Editing a nanobody against the C-terminal domain of Dorea beta-galactosidase

An isoleucine on one strand of the target, the C-terminal domain of a Dorea beta-galactosidase, lay against three residues of the starting nanobody's framework and two of its CDR3. All structures and binding outcomes described here were computed, and none was measured.

Target sequence: MVSPQHGHFYAYERTLGNEKLVVACNFTNKEVPCELFEENKGEELITNYKNHVGGILQPYETRVILYK

Starting nanobody: DVQLVESGGGLVQPGGSLRLSCAASGRIFSDDIMGWFRQAPGKEREFVVAILNEDITFDAVSLEGRFTISRDNAKNTVYLQINSLRPEDTAVYYCASLGFEGILFLPLPGEWDYWGQGTLVTVSS

A model of the two together, with the target as the first chain:
């Protein structure tokens, strides 16, 4: 588990049994490269953007995805 | 040293709308995250929506955008607008607050710092 820090980009994962929760947050006003998510897999639980752009996190974008 | 008091719950018809309020007292920072959880009978408390500021809101995808959070820092109050109500939305709705450093733990109720007492929303035919 990566501890939250003030800065540009934070990520964390948690595994429970066969499930994995992946969380990433872009705490900047710029696009940030992010390859942590397998697109079209898993169940997105929480988002703050209606549309995602693959391979990046948009300004202040947070994604929470549960993989089984 | 923070108290959260929810209000606005009640009985509504399917398809209706309801607005919940959460009055905060004590020290709430403008960059603290405010959010709503709900707990249906026999279920675990689940994340509904949260807000950092007017431009950044966090939504539970399964709720299909029917829940809108807003925040009035001048009144130290958070609102939850619930639209297109369904019987499965019947639950106790809780207001909660989370320091910014907890943003990675949004879906985890045990990580949130302060909680209100809850307000009951019942959706019946």
């Amino acid at each position: 588990m990566v501890s939250p820090q003030h800065g540009h980009f934070y990520a964390y994962e948690r595994t429970l049994g066969n499930e994995k929760l992946v969380v990433a947050c872009n705490f900047t006003n710029k696009e940030v490269p992010c390859e942590l998510f397998e697109e079209n897999k898993g169940e997105e639980l929480i988002t703050n953007y209606k549309n995602h752009v693959g391979g990046i996190l948009q300004p202040y974008e947070t994604r929470v995805i549960l993989y089984k | 040293d923070v108290q959260l008091v929810e209000s606005g719950g009640g009985l509504v018809q399917p398809g209706g709308s309801l607005r919940l309020s959460c009055a905060a007292s004590g020290r709430i920072f403008s960059d603290d995250i405010m959010g709503w959880f709900r707990q249906a009978p026999g279920k675990e408390r689940e994340f509904v929506v949260a807000i950092l500021n007017e431009d950044i809101t966090f939504d539970a995808v399964s709720l299909e955008g029917r829940f809108t959070i807003s925040r009035d820092n001048a009144k130290n109050t958070v609102y939850l607008q619930i639209n297109s109500l369904r019987p499965e939305d019947t639950a106790v709705y809780y207001c909660a607050s989370l320091g910014f450093e907890g943003i990675l733990f949004l879906p985890l109720p045990g990580e949130w710092d302060y909680w209100g007492q809850g307000t009951l929303v019942t959706v019946s035919s």

Residues are numbered sequentially along each chain, without an antibody numbering scheme. The isoleucine was target Ile46, and the binder's Asp59 and Val61 made backbone hydrogen bonds to its neighbors Thr47 and Leu45. Each design edited the binder's parent sequence, meaning the best so far, and was compared with it.

Design 1. With Phe58Pro and Phe105Met in place, predicted binding was weaker. In CDR2, Phe58 had rested against target Asn48 and Thr62, while Phe105 in CDR3 had met target Met1 and Tyr12. Both rings were removed together and no reliable pose emerged, so neither edit could be singled out.

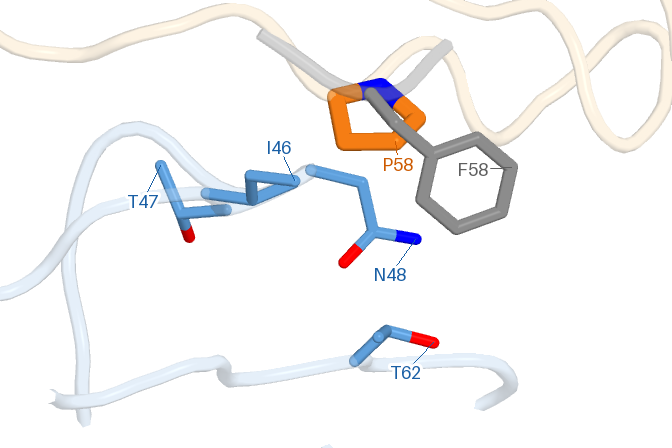
Phe58Pro overlaid on the parent's pose near target Asn48 and Thr62, with the old side chain gray, the new one orange and target residues blue. The close-ups each come from a single predicted structure, whose polar contacts are dashed; the discussion ignores those that don't recur across predictions.

Design 2. Once Leu106Phe was present, the binder's modelled hold loosened. The CDR3 leucine had leaned on target Ile46. The phenylalanine variant could not be placed confidently, perhaps because a rigid ring fitted that spot poorly.

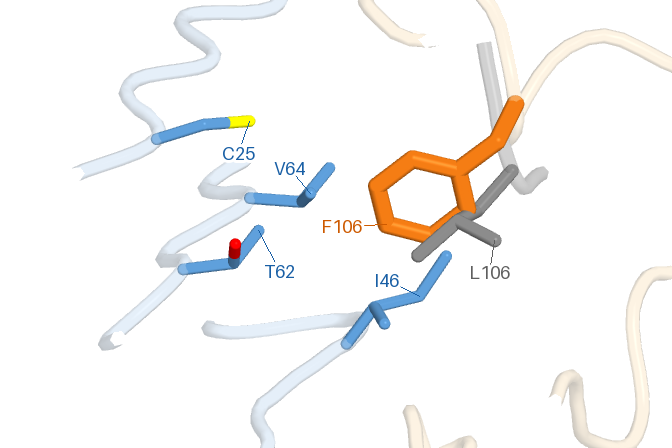
Leu106Phe near target Ile46, Thr62 and Val64.

Design 3. The predicted effect of Phe105Leu with Leu106Gly was unfavorable. These edits trimmed the nonpolar side chains facing target Met1, Tyr12 and Ile46. Less buried surface was a plausible cause, but the pose was too uncertain to tell.

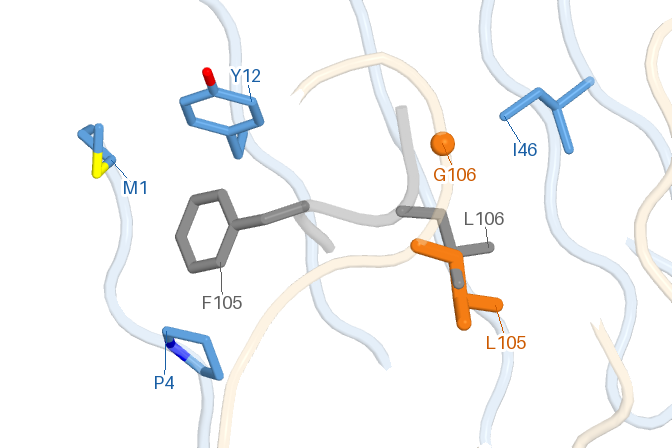
Phe105Leu and Leu106Gly overlaid on the parent's pose near target Met1, Tyr12 and Ile46.

Design 4. With Asp59Gln and Leu108Arg, computed binding fell below that of the parent sequence. Asp59 had bonded to target Thr47 through its backbone, and Leu108 had only grazed target Tyr12 and Arg14. A second arginine there might have been repelled, though no dependable pose showed this.

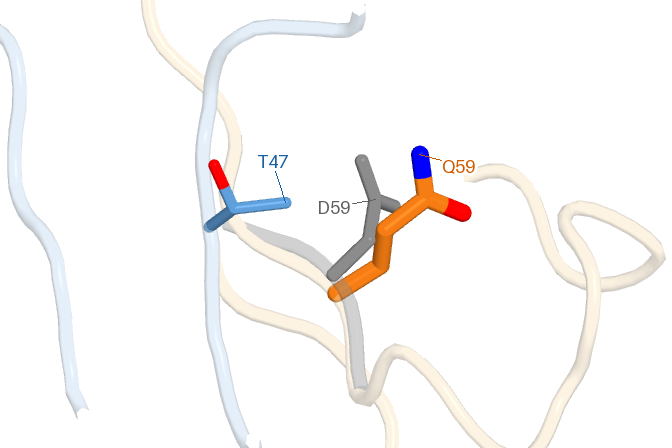
Asp59Gln overlaid on the parent's pose beside target Thr47.

Design 5. Phe100Tyr and Pro107Arg together loosened the predicted hold. These CDR3 positions had touched target Phe27 and Ile46, respectively. Both edits brought polar groups to nonpolar contacts, a possible cost, and the binding geometry was left unresolved.

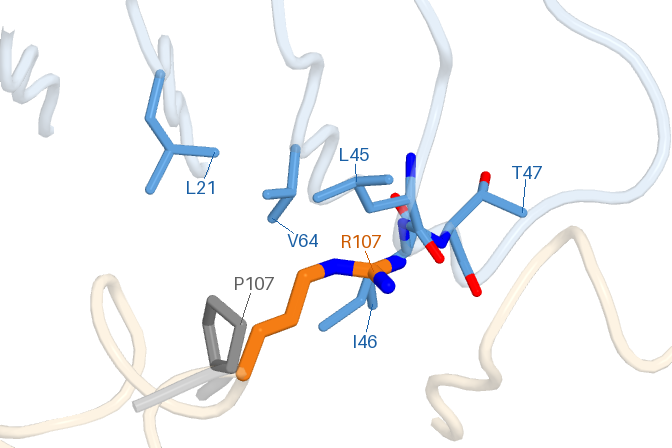
Pro107Arg overlaid on the parent's pose near target Leu21, Ile46 and Val64.

Design 6. The computed effect of Leu104Pro was neutral. The CDR3 leucine had covered target Tyr10, Tyr12, Val23 and Cys25. Proline kept Tyr10 and Cys25 and reached Phe27, while binder Ile103 left Cys25. The patch apparently accepted either nonpolar shape, and the parent sequence stayed.

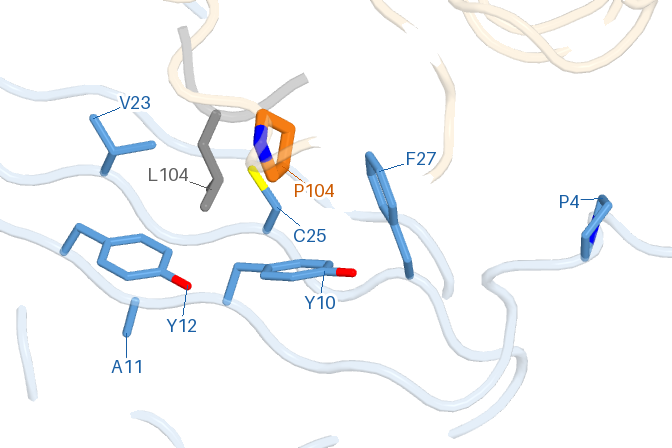
Leu104Pro among target Tyr10, Tyr12, Val23, Cys25 and Phe27.

Design 7. With Ile103Leu and Leu104Pro, predicted binding was about the same. Position 103 traded target Cys25 and Phe27 for Tyr12, and the proline met Tyr10, Tyr12 and Cys25. The contacts were rearranged without evident gain, and neither edit was kept.

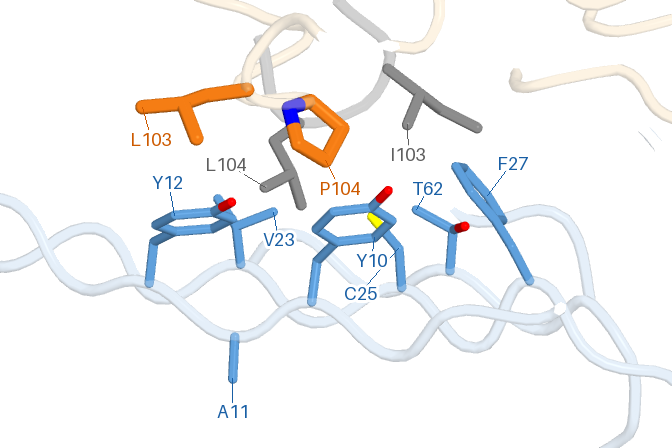
Ile103Leu and Leu104Pro near target Tyr10, Tyr12, Cys25 and Phe27.

Design 8. When Asp59Asn and Leu104Gly were present, the modelled grip slackened. Asparagine could in principle preserve the backbone bond to target Thr47, but glycine offered no side chain to the patch around target Tyr10. That made glycine the likelier cause, though no trustworthy pose was found.

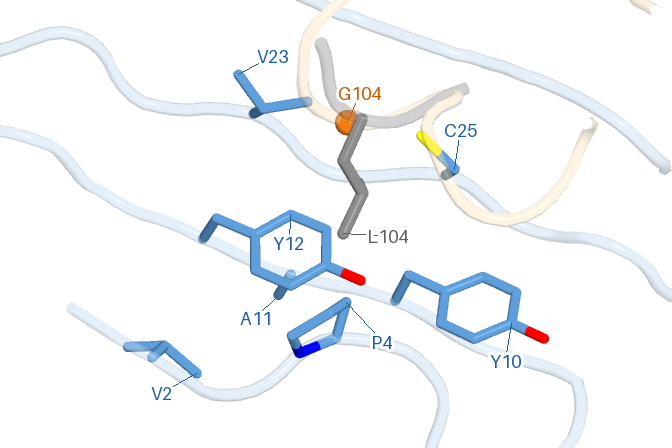
Leu104Gly near target Tyr10, Tyr12, Val23 and Cys25.

Design 9. The predicted effect of Asp59Trp was strongly favorable. Aspartate had contributed only its backbone bond to target Thr47. Tryptophan kept that bond and lay across target Thr47, Asn48, Tyr49 and Lys50, so its broad indole probably buried previously unused surface. This design became the parent sequence.

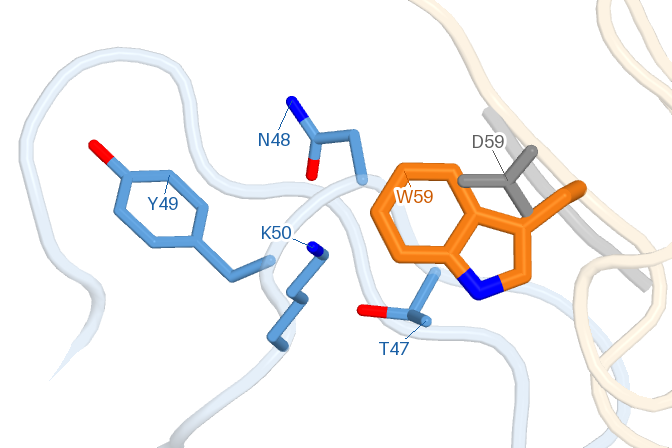
Asp59Trp beside target Thr47, Asn48, Tyr49 and Lys50.

Design 10. With Phe100Gly and Leu106Thr in place, computed binding was weaker. Position 100 lost target Val2 and Phe27, and position 106 exchanged packing on Ile46 for a hydrogen bond to Tyr12. The pose shifted, drawing binder Ile103 off target Cys25 and Phe27. New contacts from binder Phe58 and Phe105 apparently did not compensate.

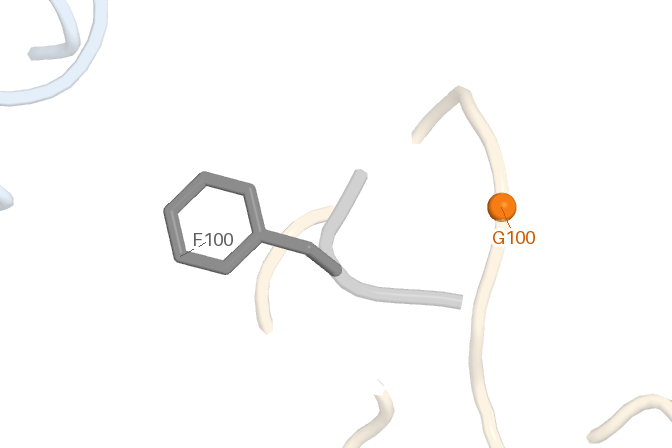
Phe100Gly with the old binder overlaid on the new pose and no target residue close enough to draw.

Design 11. With Ile56Leu present, the predicted hold stayed steady. Both isomers rested on target Tyr60, suggesting that branching mattered little at this CDR2 position. The edit was not carried forward.

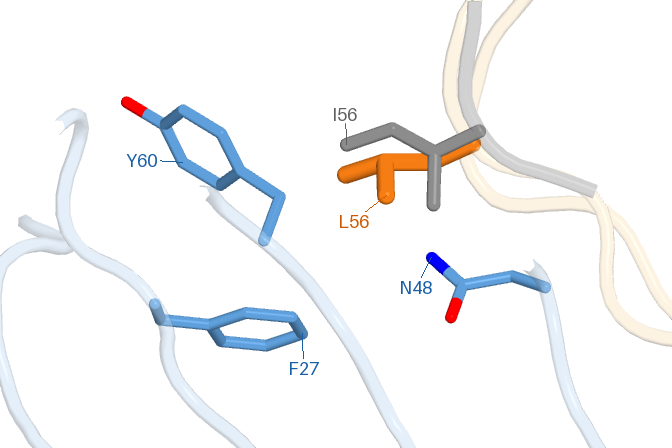
Ile56Leu near target Asn48 and Tyr60.

Design 12. The computed effect of Leu52Ser with Leu104Pro was favorable. CDR2 position 52 made no lasting target contact before or after. Proline gave up target Val23 but gained Phe27 and a backbone hydrogen bond to Tyr12. Binder Ile56, Val61 and Phe105 gained contacts, while Phe100 and Ile103 each lost one. Proline had been neutral on the earlier parent sequence, so credit could not be assigned. Both edits were carried forward.

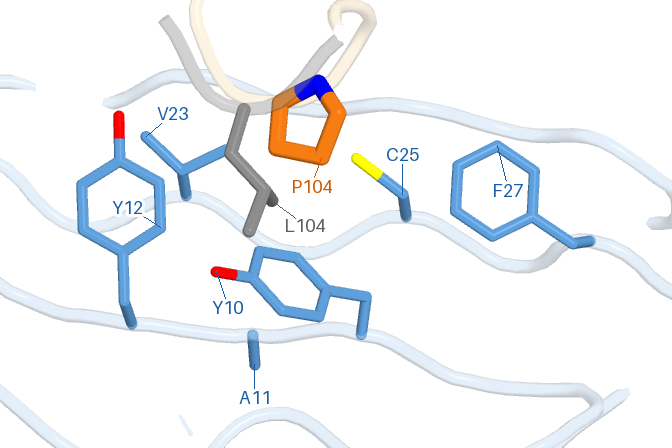
Leu104Pro against target Tyr10, Tyr12, Cys25 and Phe27.

Design 13. With Trp59Asp and Ile103Leu, predicted binding was far weaker. Aspartate retained the backbone bond but lost the packing from target Thr47 to Lys50. Leu103 kept target Phe27 and lost Thr62. Given design 9, removing the indole probably explained most of the drop.

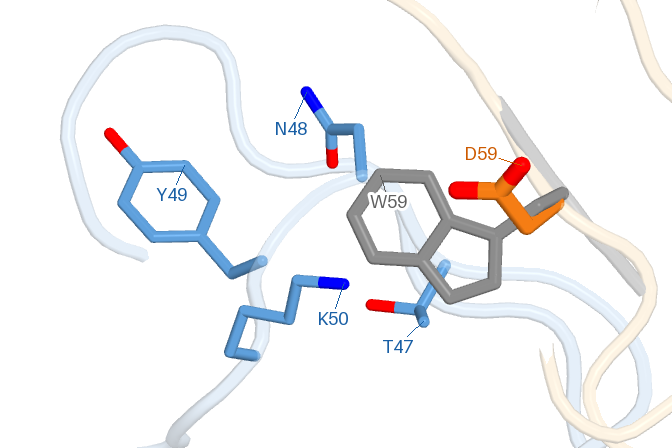
Trp59Asp beside target Thr47, Asn48, Tyr49 and Lys50.

Design 14. Trp59Met and Pro107Ile together loosened the modelled hold. Methionine also made only the backbone bond, suggesting that a flexible nonpolar chain could not replace the indole. Ile107 kept target Ile46 and swapped Val64 for Leu45, but its own effect could not be separated.

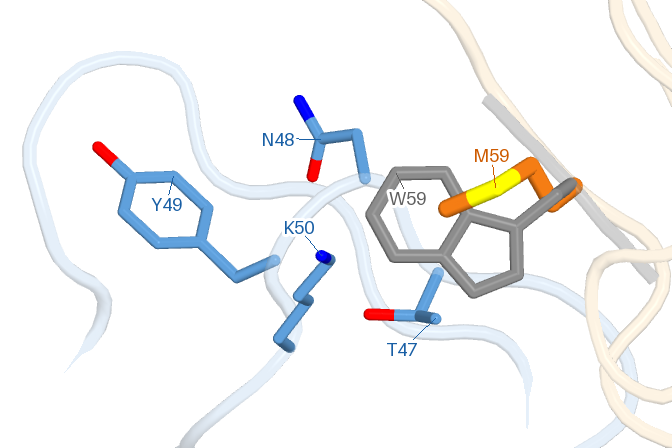
Trp59Met near target Thr47, Asn48, Tyr49 and Lys50.

Design 15. The predicted effect of Phe105Met with Leu106Phe was strongly unfavorable. Methionine kept target Tyr12 but lost Tyr10. Phe106 added Thr62 to its Ile46 contact, while binder Val61 and Pro104 each lost a contact. Leu106Phe had also fared poorly alone, so both edits may have contributed.

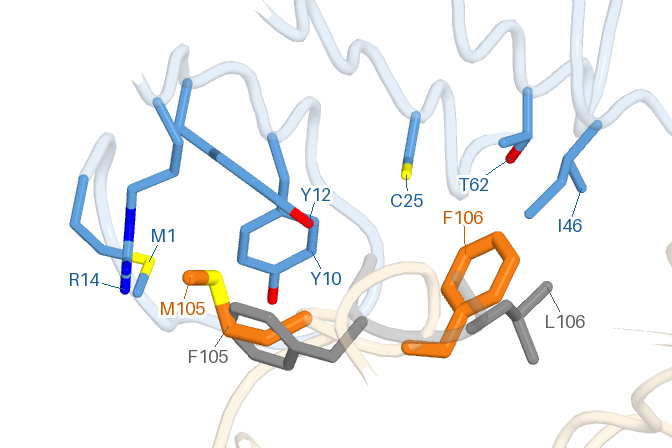
Phe105Met and Leu106Phe near target Tyr10, Tyr12, Ile46 and Thr62.

Design 16. With Pro107Gly in place, computed binding was much weaker. Proline had sat against target Ile46 and Val64, whereas glycine only brushed Ile46. Binder Pro104 lost target Tyr10 and its bond to Tyr12, although Ile103 and Phe105 found new contacts. Lost packing and a more flexible loop were both plausible causes.

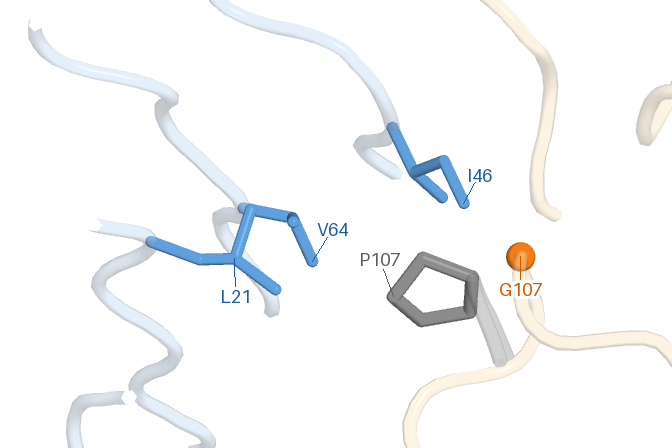
Pro107Gly near target Leu21, Ile46 and Val64.

Design 17. Leu108Tyr left the predicted hold about unchanged. Leucine had skimmed target Tyr12, Arg14 and Leu21. Tyrosine settled against Arg14, but binder Pro104 lost its packing on Tyr12, perhaps offsetting that gain. The parent sequence stayed.

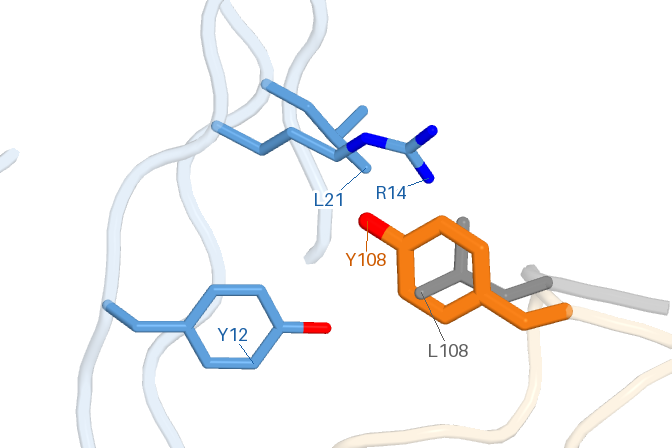
Leu108Tyr near target Tyr12, Arg14 and Leu21.

Design 18. The computed effect of Pro107Leu with Leu108Tyr was favorable. Leu107 gave up target Val64 but spanned Leu21, Leu45 and Ile46. Tyr108 lay against target Arg14 and now hydrogen-bonded to it, while binder Pro104 again lost packing on Tyr12. Since tyrosine alone had been neutral, leucine probably supplied the gain, through its own packing or by positioning the tyrosine. Both edits were kept.

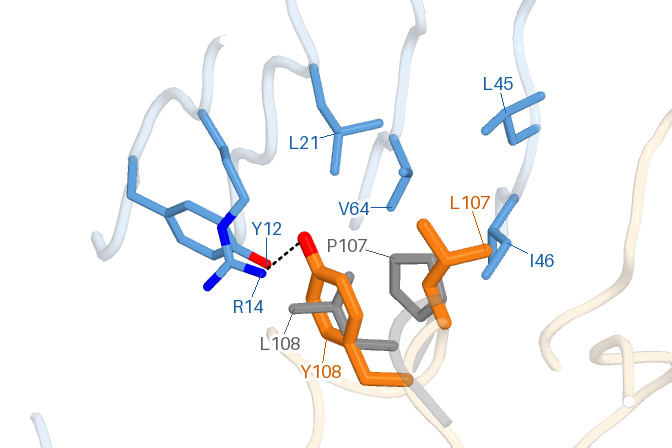
Pro107Leu and Leu108Tyr near target Arg14, Leu21, Leu45 and Ile46.

Design 18 was the best overall, carrying Leu52Ser, Asp59Trp, Leu104Pro, Pro107Leu and Leu108Tyr. Its interface was confidently modelled, and it was predicted to bind far better than the starting nanobody.

Final nanobody: DVQLVESGGGLVQPGGSLRLSCAASGRIFSDDIMGWFRQAPGKEREFVVAISNEDITFWAVSLEGRFTISRDNAKNTVYLQINSLRPEDTAVYYCASLGFEGIPFLLYPGEWDYWGQGTLVTVSS

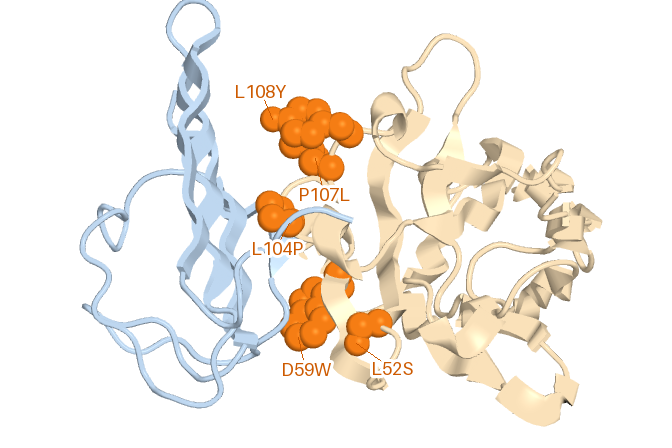
The final complex, with the target pale blue, the binder pale orange and side chains that differ from the start as orange spheres.

Against this target, the predictions favored backbone pairing of binder positions 59 and 61 with target Thr47 and Leu45, and above all a tryptophan at 59 covering target Thr47 to Lys50. They favored nonpolar packing around target Ile46 from binder Phe47, Val61, Leu106 and Leu107. The patch formed by target Tyr10, Tyr12, Cys25 and Phe27 suited compact nonpolar residues at binder positions 103 and 104, with an aromatic ring at 105. Position 56 accepted isoleucine or leucine, and Tyr108 beside target Arg14 helped only in combination with Leu107.

The predictions argued against giving up Trp59, placing phenylalanine at 106 or cutting 107 back to glycine. Every other design that put glycine or arginine into CDR3 was also predicted to bind more weakly, although each carried a second edit.